# Tuning a minibinder against inorganic pyrophosphatase

A cysteine sits among the isoleucines and valine of this site on inorganic pyrophosphatase, in a greasy patch of strands bordered by charged residues. The binder is a helical miniprotein of 81 residues. All structures and binding effects here are computed, with nothing measured experimentally.

Target: MENLFWSRLDQLIASSEIIIDRPKGSRHPRYPDFTYPLDYGYLTGTTTVDGHGVDVWQGSVEHRRLTAIACTVDIEKKDAEIKLIIGCTEEDIGIIEDFHNGPFQSAIIIRRE

Starting binder and first baseline: GEFERLERMSDERLDELRRFLYQAFGQLQELGRELAASGAMSPESEERFERELERNKDFFERVFARIEELQERRRRRRRGQ

Folding the sequences together gives this model.
């Protein structure tokens, strides 16, 4: 039996569009010494007009399977967010974890089982 | 040094950050309890979450220690001047 938390996120993803605005290899807009190690963007819905939705990491696997979430805390922005991890191998997830655990932020990864 | 960007923050901004981090850590703990209670995490995932929560606590404690260091240094400078 699939858990309702994950299935509701699947429904959100299925009803939305993934927009990649920070492709793999692109430079961070505020920290030019950092590059995005994977495609990064956001999830937008058909009814959302004023901004992007939930942030998304898109990994090396082409399908849009939700594999984890990253719960991030950024001490510079004073911002706590949940980011979707879609199409990611365990290696991709490790890369994302390393990206979000540094001098300005920390993260907990919750894997879908 | 570690967390060097904090040096540019006013005492008011540092106080706000401290409050934010207390709130954020509490929210992480609550999220973990809710996901565990709903069955969204296997027992192995719960153990991993607890280890990562402890690592996040250590990170927050280092930020707190840096804030205290900066604010104590600023208080000493004000008193000694």
């Amino acid at each position: 039996m699939e858990n309702l938390f994950w299935s509701r996120l699947d429904q959100l993803i299925a009803s939305s569009e993934i927009i990649i605005d920070r492709p793999k290899g692109s430079r961070h807009p505020r920290y030019p010494d950092f590059t995005y190690p994977l495609d990064y963007g956001y999830l937008t819905g058909t009814t959302t007009v004023d901004g992007h939705g939930v942030d998304v990491w898109q990994g090396s696997v082409e399908h849009r399977r939700l594999t984890a979430i990253a719960c991030t805390v950024d001490i510079e922005k004073k911002d706590a967010e949940i980011k979707l991890i879609i199409g990611c191998t365990e290696e991709d997830i490790g890369i994302i974890e390393d990206f979000h655990n540094g001098p300005f932020q920390s993260a907990i990864i919750i894997r879908r089982e | 040094g570690e967390f060097e960007r904090l040096e540019r923050m006013s005492d008011e901004r540092l106080d706000e950050l401290r409050r934010f981090l207390y709130q954020a850590f509490g929210q992480l703990q609550e999220l973990g309890r809710e996901l565990a209670a709903s069955g969204a995490m296997s027992p192995e995932s719960e153990e991993r979450f607890e280890r990562e929560l402890e690592r996040n606590k250590d990170f927050f404690e280092r930020v707190f220690a840096r804030i205290e260091e900066l604010q104590e240094r600023r208080r000493r400078r004000r008193r000694g001047q």

Target residues are labelled as such; all others are the binder's.

## p.Leu17Ile/p.Arg48Asp/p.Arg55Asp

This mutant ranks far lower and has no reliable pose. In the baseline, Leu17 touches target Ile75 and Lys78, and Arg48 adjoins target Arg111. Arg55 pairs with target Glu97 and hydrogen-bonds to target Asn101 and Ala107, so an aspartate there may trade attraction for repulsion.

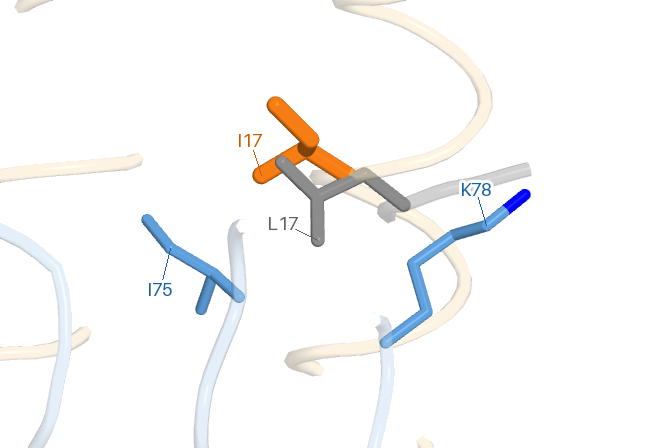
p.Leu17Ile beside target Ile75 and Lys78, with the old side chain gray, the new one orange and target residues blue. Throughout, dashed lines are the polar contacts of just the one model drawn; the text counts only contacts that most of the models share.

## p.Leu31Thr/p.Ser42Lys/p.Glu52Val

These changes are expected to hurt badly. Baseline Leu31 grazes target Cys71, Ile82 and Ile110, Ser42 hydrogen-bonds to target Glu113, and Glu52 contacts target Ile108 and the Ile109 backbone. No dependable pose emerges, perhaps because threonine and valine are short and suit helices poorly.

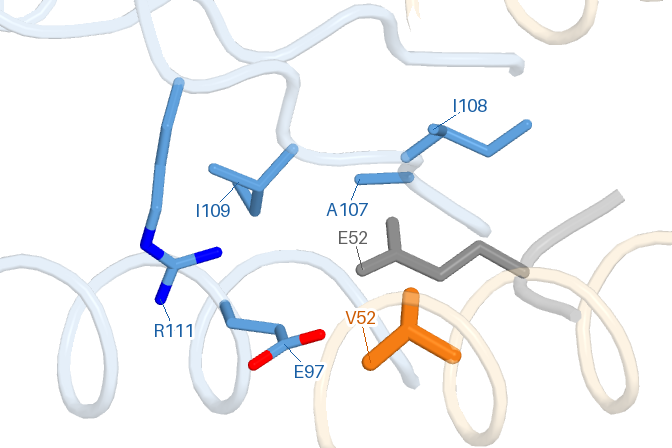
p.Glu52Val near target Glu97, Ile108 and Ile109.

## p.Ser45Thr/p.Arg48Gln

The pair is expected to reduce affinity sharply. Ser45 and Ser42 both lose their hydrogen bonds to target Glu113, while Thr45 and Gln48 only brush target Arg111. Removing the like charge at 48 apparently cannot compensate for loosening the start of helix 3.

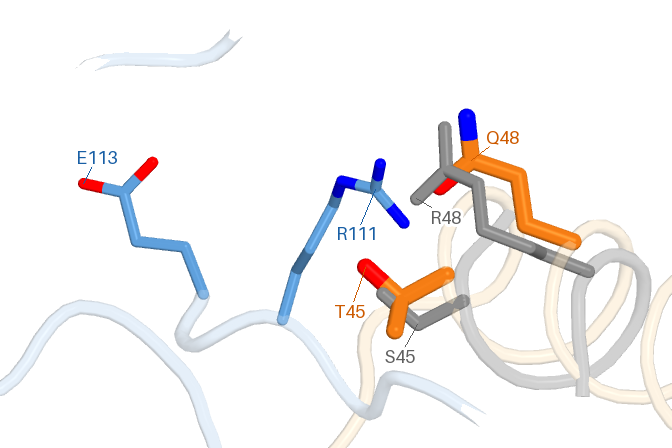
p.Ser45Thr/p.Arg48Gln with target Arg111 and Glu113.

## p.Arg5Tyr/p.Ser42Lys/p.Arg48Lys

The ranking hardly moves, so the baseline stays. In helix 1, Arg5 gives up a salt bridge to target Glu76 and a hydrogen bond to target Tyr31. Tyrosine may make up for this by lying against target Ile75 and Phe104 and bonding to the Pro103 backbone. Lys42 still reaches target Glu113, and Lys48 keeps the positive charge.

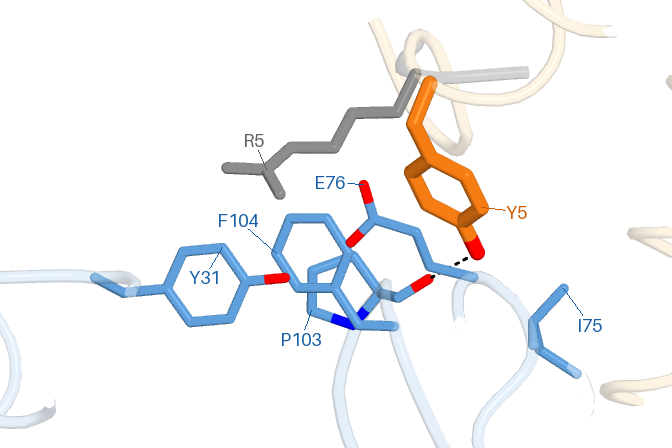
p.Arg5Tyr among target Tyr31, Ile75, Glu76, Pro103 and Phe104.

## p.Arg5Gln/p.Leu35Glu

A large loss of affinity is expected, with no convincing pose. Glutamine cannot form Arg5's salt bridge. Probably more costly, glutamate puts a charge where Leu35 rests on the hydrophobic target residues Phe5 and Ile110.

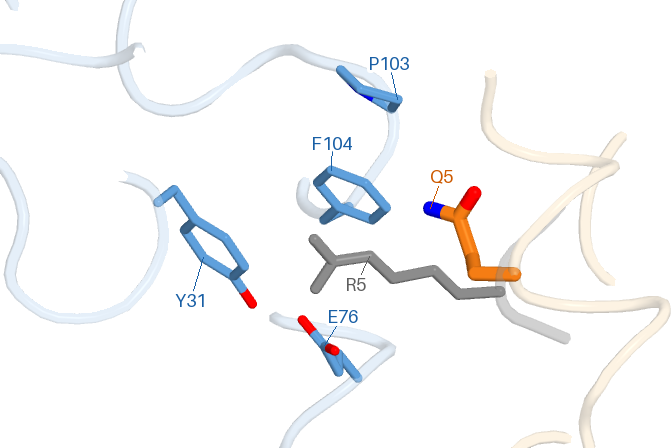
p.Arg5Gln, overlaid on the baseline's pose, near target Tyr31, Glu76 and Phe104.

## p.Leu17Ile/p.Leu31Phe

This mutant ranks higher and becomes the baseline. Ile17 keeps leucine's contacts. Where Leu31 hardly reaches the target, Phe31 extends from helix 2 onto target Phe5, Ile69, Cys71, Ile82 and Ile110. Filling that hydrophobic patch is the likely benefit, though neither change is tested alone.

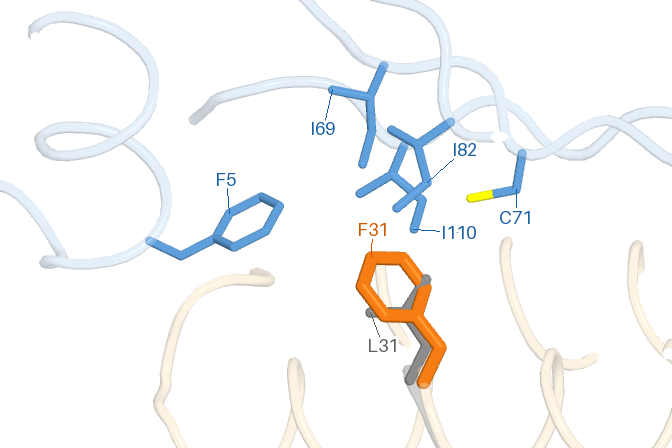
p.Leu31Phe against target Phe5, Ile69, Cys71, Ile82 and Ile110.

## p.Phe3Tyr/p.Arg5Lys/p.Phe20Met

Together these rank much lower. Phe20 spans target Val73, Lys78, Asp79 and Ala80, whereas methionine keeps only Lys78, suggesting that a broad ring matters. Lys5 retains the salt bridge but loses target Tyr31 and Phe104, and Tyr3 settles on target Pro103.

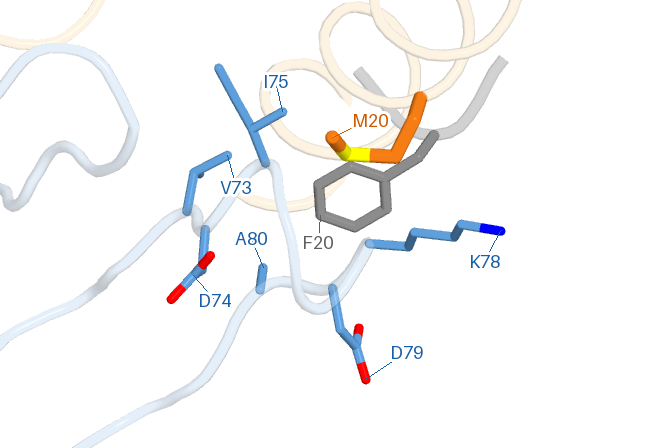
p.Phe20Met beside target Val73, Lys78, Asp79 and Ala80.

## p.Leu21Gln/p.Glu52Val

This combination is expected to hurt severely, and its pose is uncertain. Glutamine puts a polar group where Leu21 meets target Ile75. Valine removes a charge near target Glu97 but may be too short to cover target Ile108.

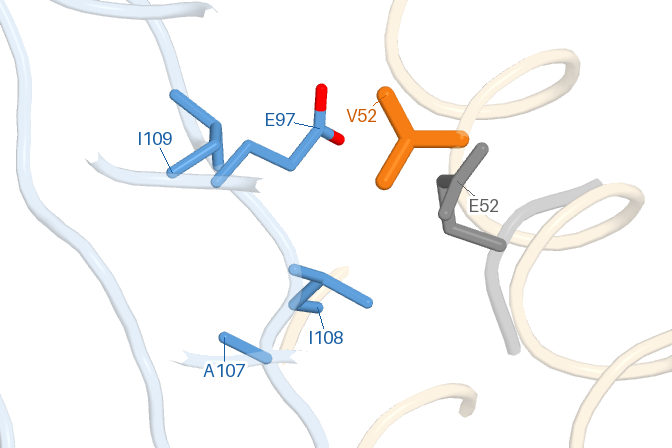
p.Glu52Val near target Glu97 and Ile108.

## p.Phe31Arg/p.Leu35Met

Expected affinity drops steeply, and the mutant cannot be placed reliably. Methionine is a mild substitute for Leu35 against target Phe5. Arginine is the likelier problem, bringing a charge into the greasy patch that Phe31 fills.

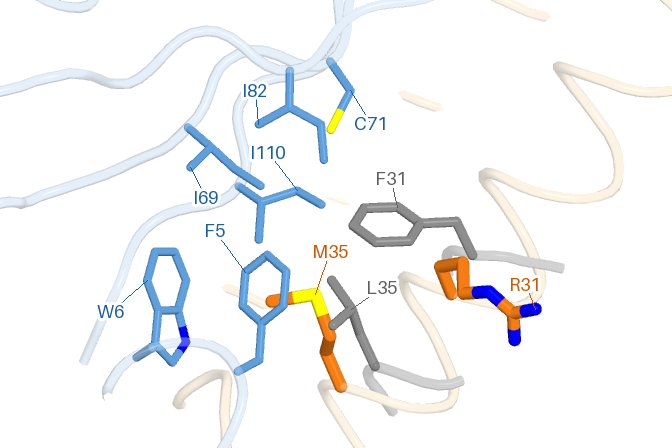
p.Phe31Arg/p.Leu35Met with target Phe5, Cys71, Ile82 and Ile110.

## p.Arg5Lys/p.Gly39Asn/p.Met41His

The mutant ranks far below the baseline. Lys5 again loses target Tyr31. In the loop after helix 2, Asn39 gains hydrogen bonds to target Trp6 and Arg111, but His41 gives up methionine's contact with target Ile110. The backbone bonds from Ser38 to target Asn3 and Ala40 to target Trp6 also vanish, suggesting that the loop's shape depends on glycine.

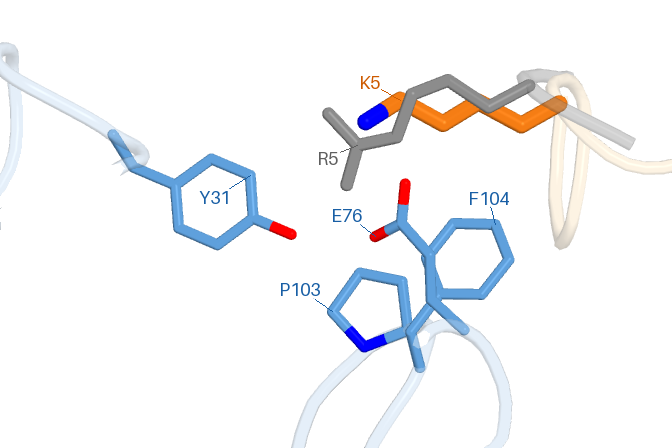
p.Arg5Lys near target Tyr31, Glu76 and Phe104.

## p.Leu6Tyr/p.Phe20Thr/p.Asn56Leu

These changes are expected to reduce affinity greatly. Thr20, like methionine, holds only target Lys78. Tyr6 loses leucine's contact with target Phe104, and Leu56 cannot make asparagine's hydrogen bond to target Ser106. All of them thin the interface, so the blame is hard to divide.

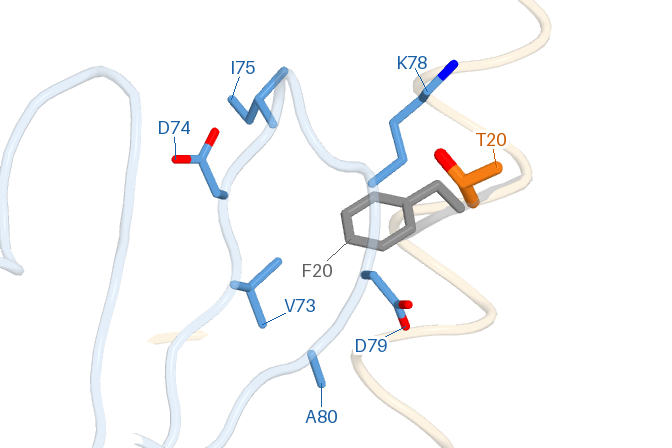
p.Phe20Thr beside target Val73, Lys78, Asp79 and Ala80.

## p.Met9Tyr/p.Asn56Leu/p.Phe59Tyr

This set is expected to enhance affinity and is carried forward. Met9 only skims target Glu76, while Tyr9 packs against it and hydrogen-bonds to it. Tyr59 keeps a ring in place and adds bonds to the backbone of target Pro103 and Gln105. The new hydroxyls plausibly drive the gain, since Leu56 makes little contact.

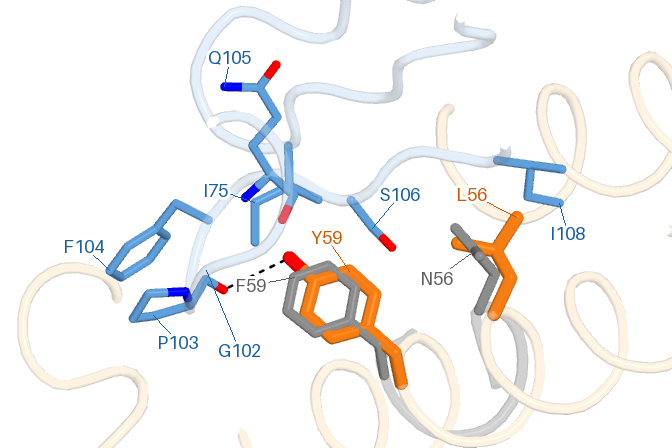
p.Asn56Leu/p.Phe59Tyr near target Pro103, Gln105, Ser106 and Ile108.

## p.Arg48Asp/p.Glu52Gln

Little effect on affinity is expected, and neither change is kept. Both remove like-charge pairings, with target Arg111 and Glu97 respectively, and Gln52 bonds to the target Ile109 backbone. However, Asp48 makes only glancing contact, Leu28 leaves target Ile108, and Arg55 loses a bond to target Ser106. Gains and losses may cancel.

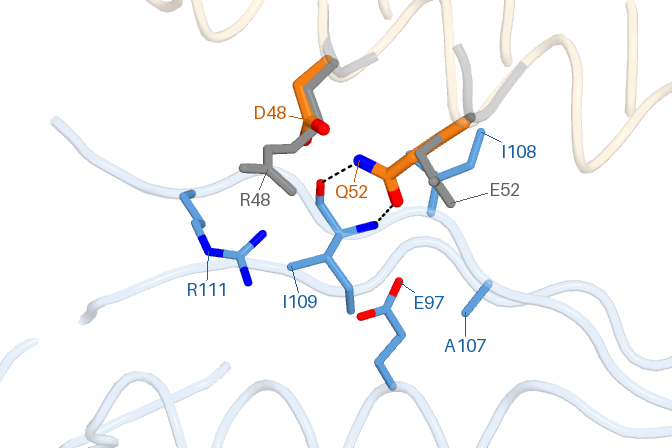
p.Arg48Asp/p.Glu52Gln with target Glu97, Ile109 and Arg111.

## p.Leu28Ile/p.Ser45Gln/p.Glu52Trp

The mutant ranks higher, giving a new baseline. Trp52 replaces an acid near target Glu97 with a large ring that covers target Cys71, Val73, Ala107 and Ile108 and hydrogen-bonds to target Ser106. Ile28 trades leucine's contacts with target Cys71 and Ile108 for Ala80, perhaps making room. Gln45 keeps the bond to target Glu113 and adds one to the Arg111 backbone. Any of these could contribute.

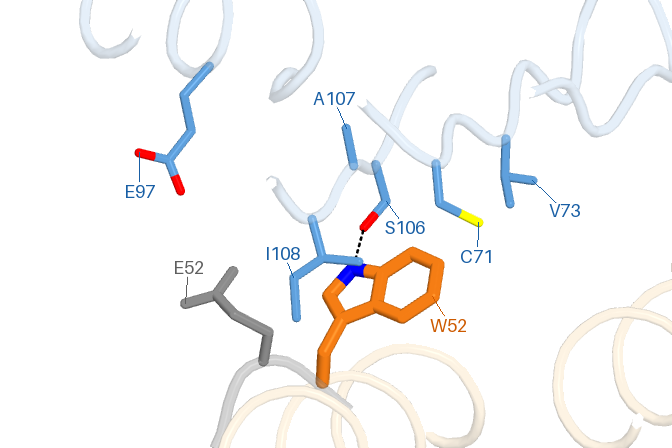
p.Glu52Trp against target Cys71, Val73, Ser106, Ala107 and Ile108.

## p.Phe31Ser/p.Arg48Phe

This pair is expected to hurt heavily, and no credible pose results. Phe48 removes a like charge beside target Arg111, but serine is small and polar, and probably leaves a gap where Phe31 meets target Phe5, Cys71 and Ile82.

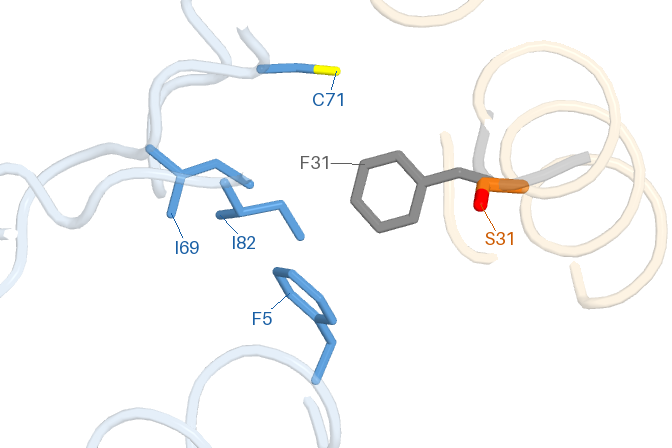
p.Phe31Ser, overlaid on the baseline's pose, near target Phe5, Cys71 and Ile82.

## p.Phe3Tyr/p.Arg5Asn/p.Tyr59Arg

These changes rank about level with the baseline and are not kept. Asn5 loses arginine's bonds to target Tyr31 and Glu76. Tyr3 takes over Tyr59's hydrogen bond to the target Pro103 backbone, and Arg59 reaches the backbone of target Gly102 and Gln105, which may offset the loss.

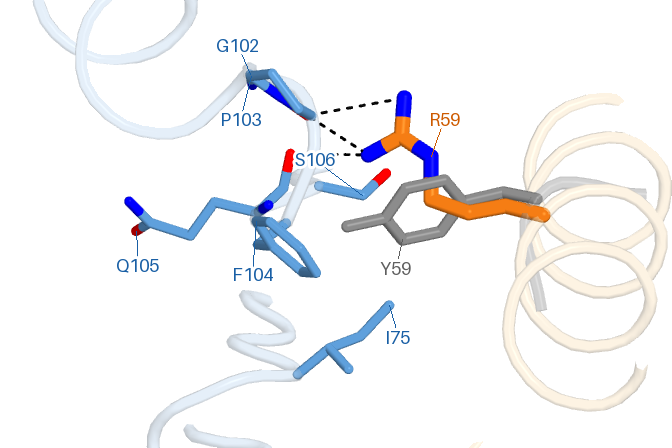
p.Tyr59Arg near target Ile75, Gly102, Pro103 and Gln105.

## What this target wants

The best design carries p.Met9Tyr/p.Leu17Ile/p.Leu28Ile/p.Leu31Phe/p.Ser45Gln/p.Glu52Trp/p.Asn56Leu/p.Phe59Tyr. It ranks far above the start, with a confidently predicted interface.

Final binder: GEFERLERYSDERLDEIRRFLYQAFGQIQEFGRELAASGAMSPEQEERFERWLERLKDYFERVFARIEELQERRRRRRRGQ

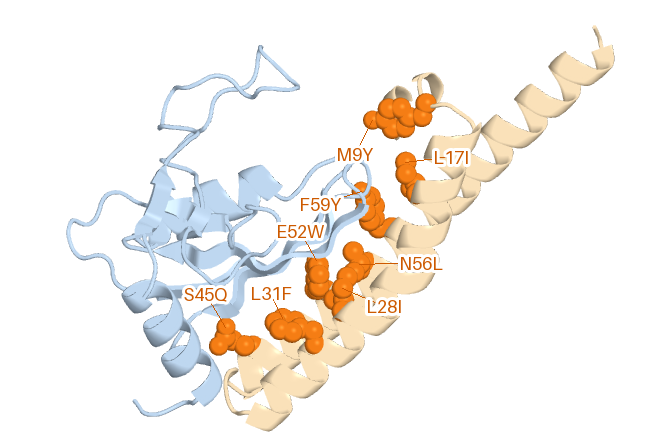
The final complex, with the target pale blue, the binder pale orange and side chains that differ from the start as orange spheres.

The predictions favor large aromatics over the target's strands: Phe20 on target Val73 and Lys78, and Phe31 and Trp52 around target Cys71. Leu35, Met41 and Phe49 extend the hydrophobic cover to target Phe5, Ile108 and Ile110.

At the rim, they favor hydrogen-bond donors: Tyr9 for target Glu76, Gln45 for target Arg111 and Glu113, and tyrosine or arginine at 59 for the backbone around target Pro103. Positions 5 and 48 can vary in the right company.

They disfavor smaller side chains at 20, small or charged ones at 31, acids at 35 or 55, valine at 52, and disturbing the Gly39 loop. Every mutant combines changes, so each of these preferences is an inference.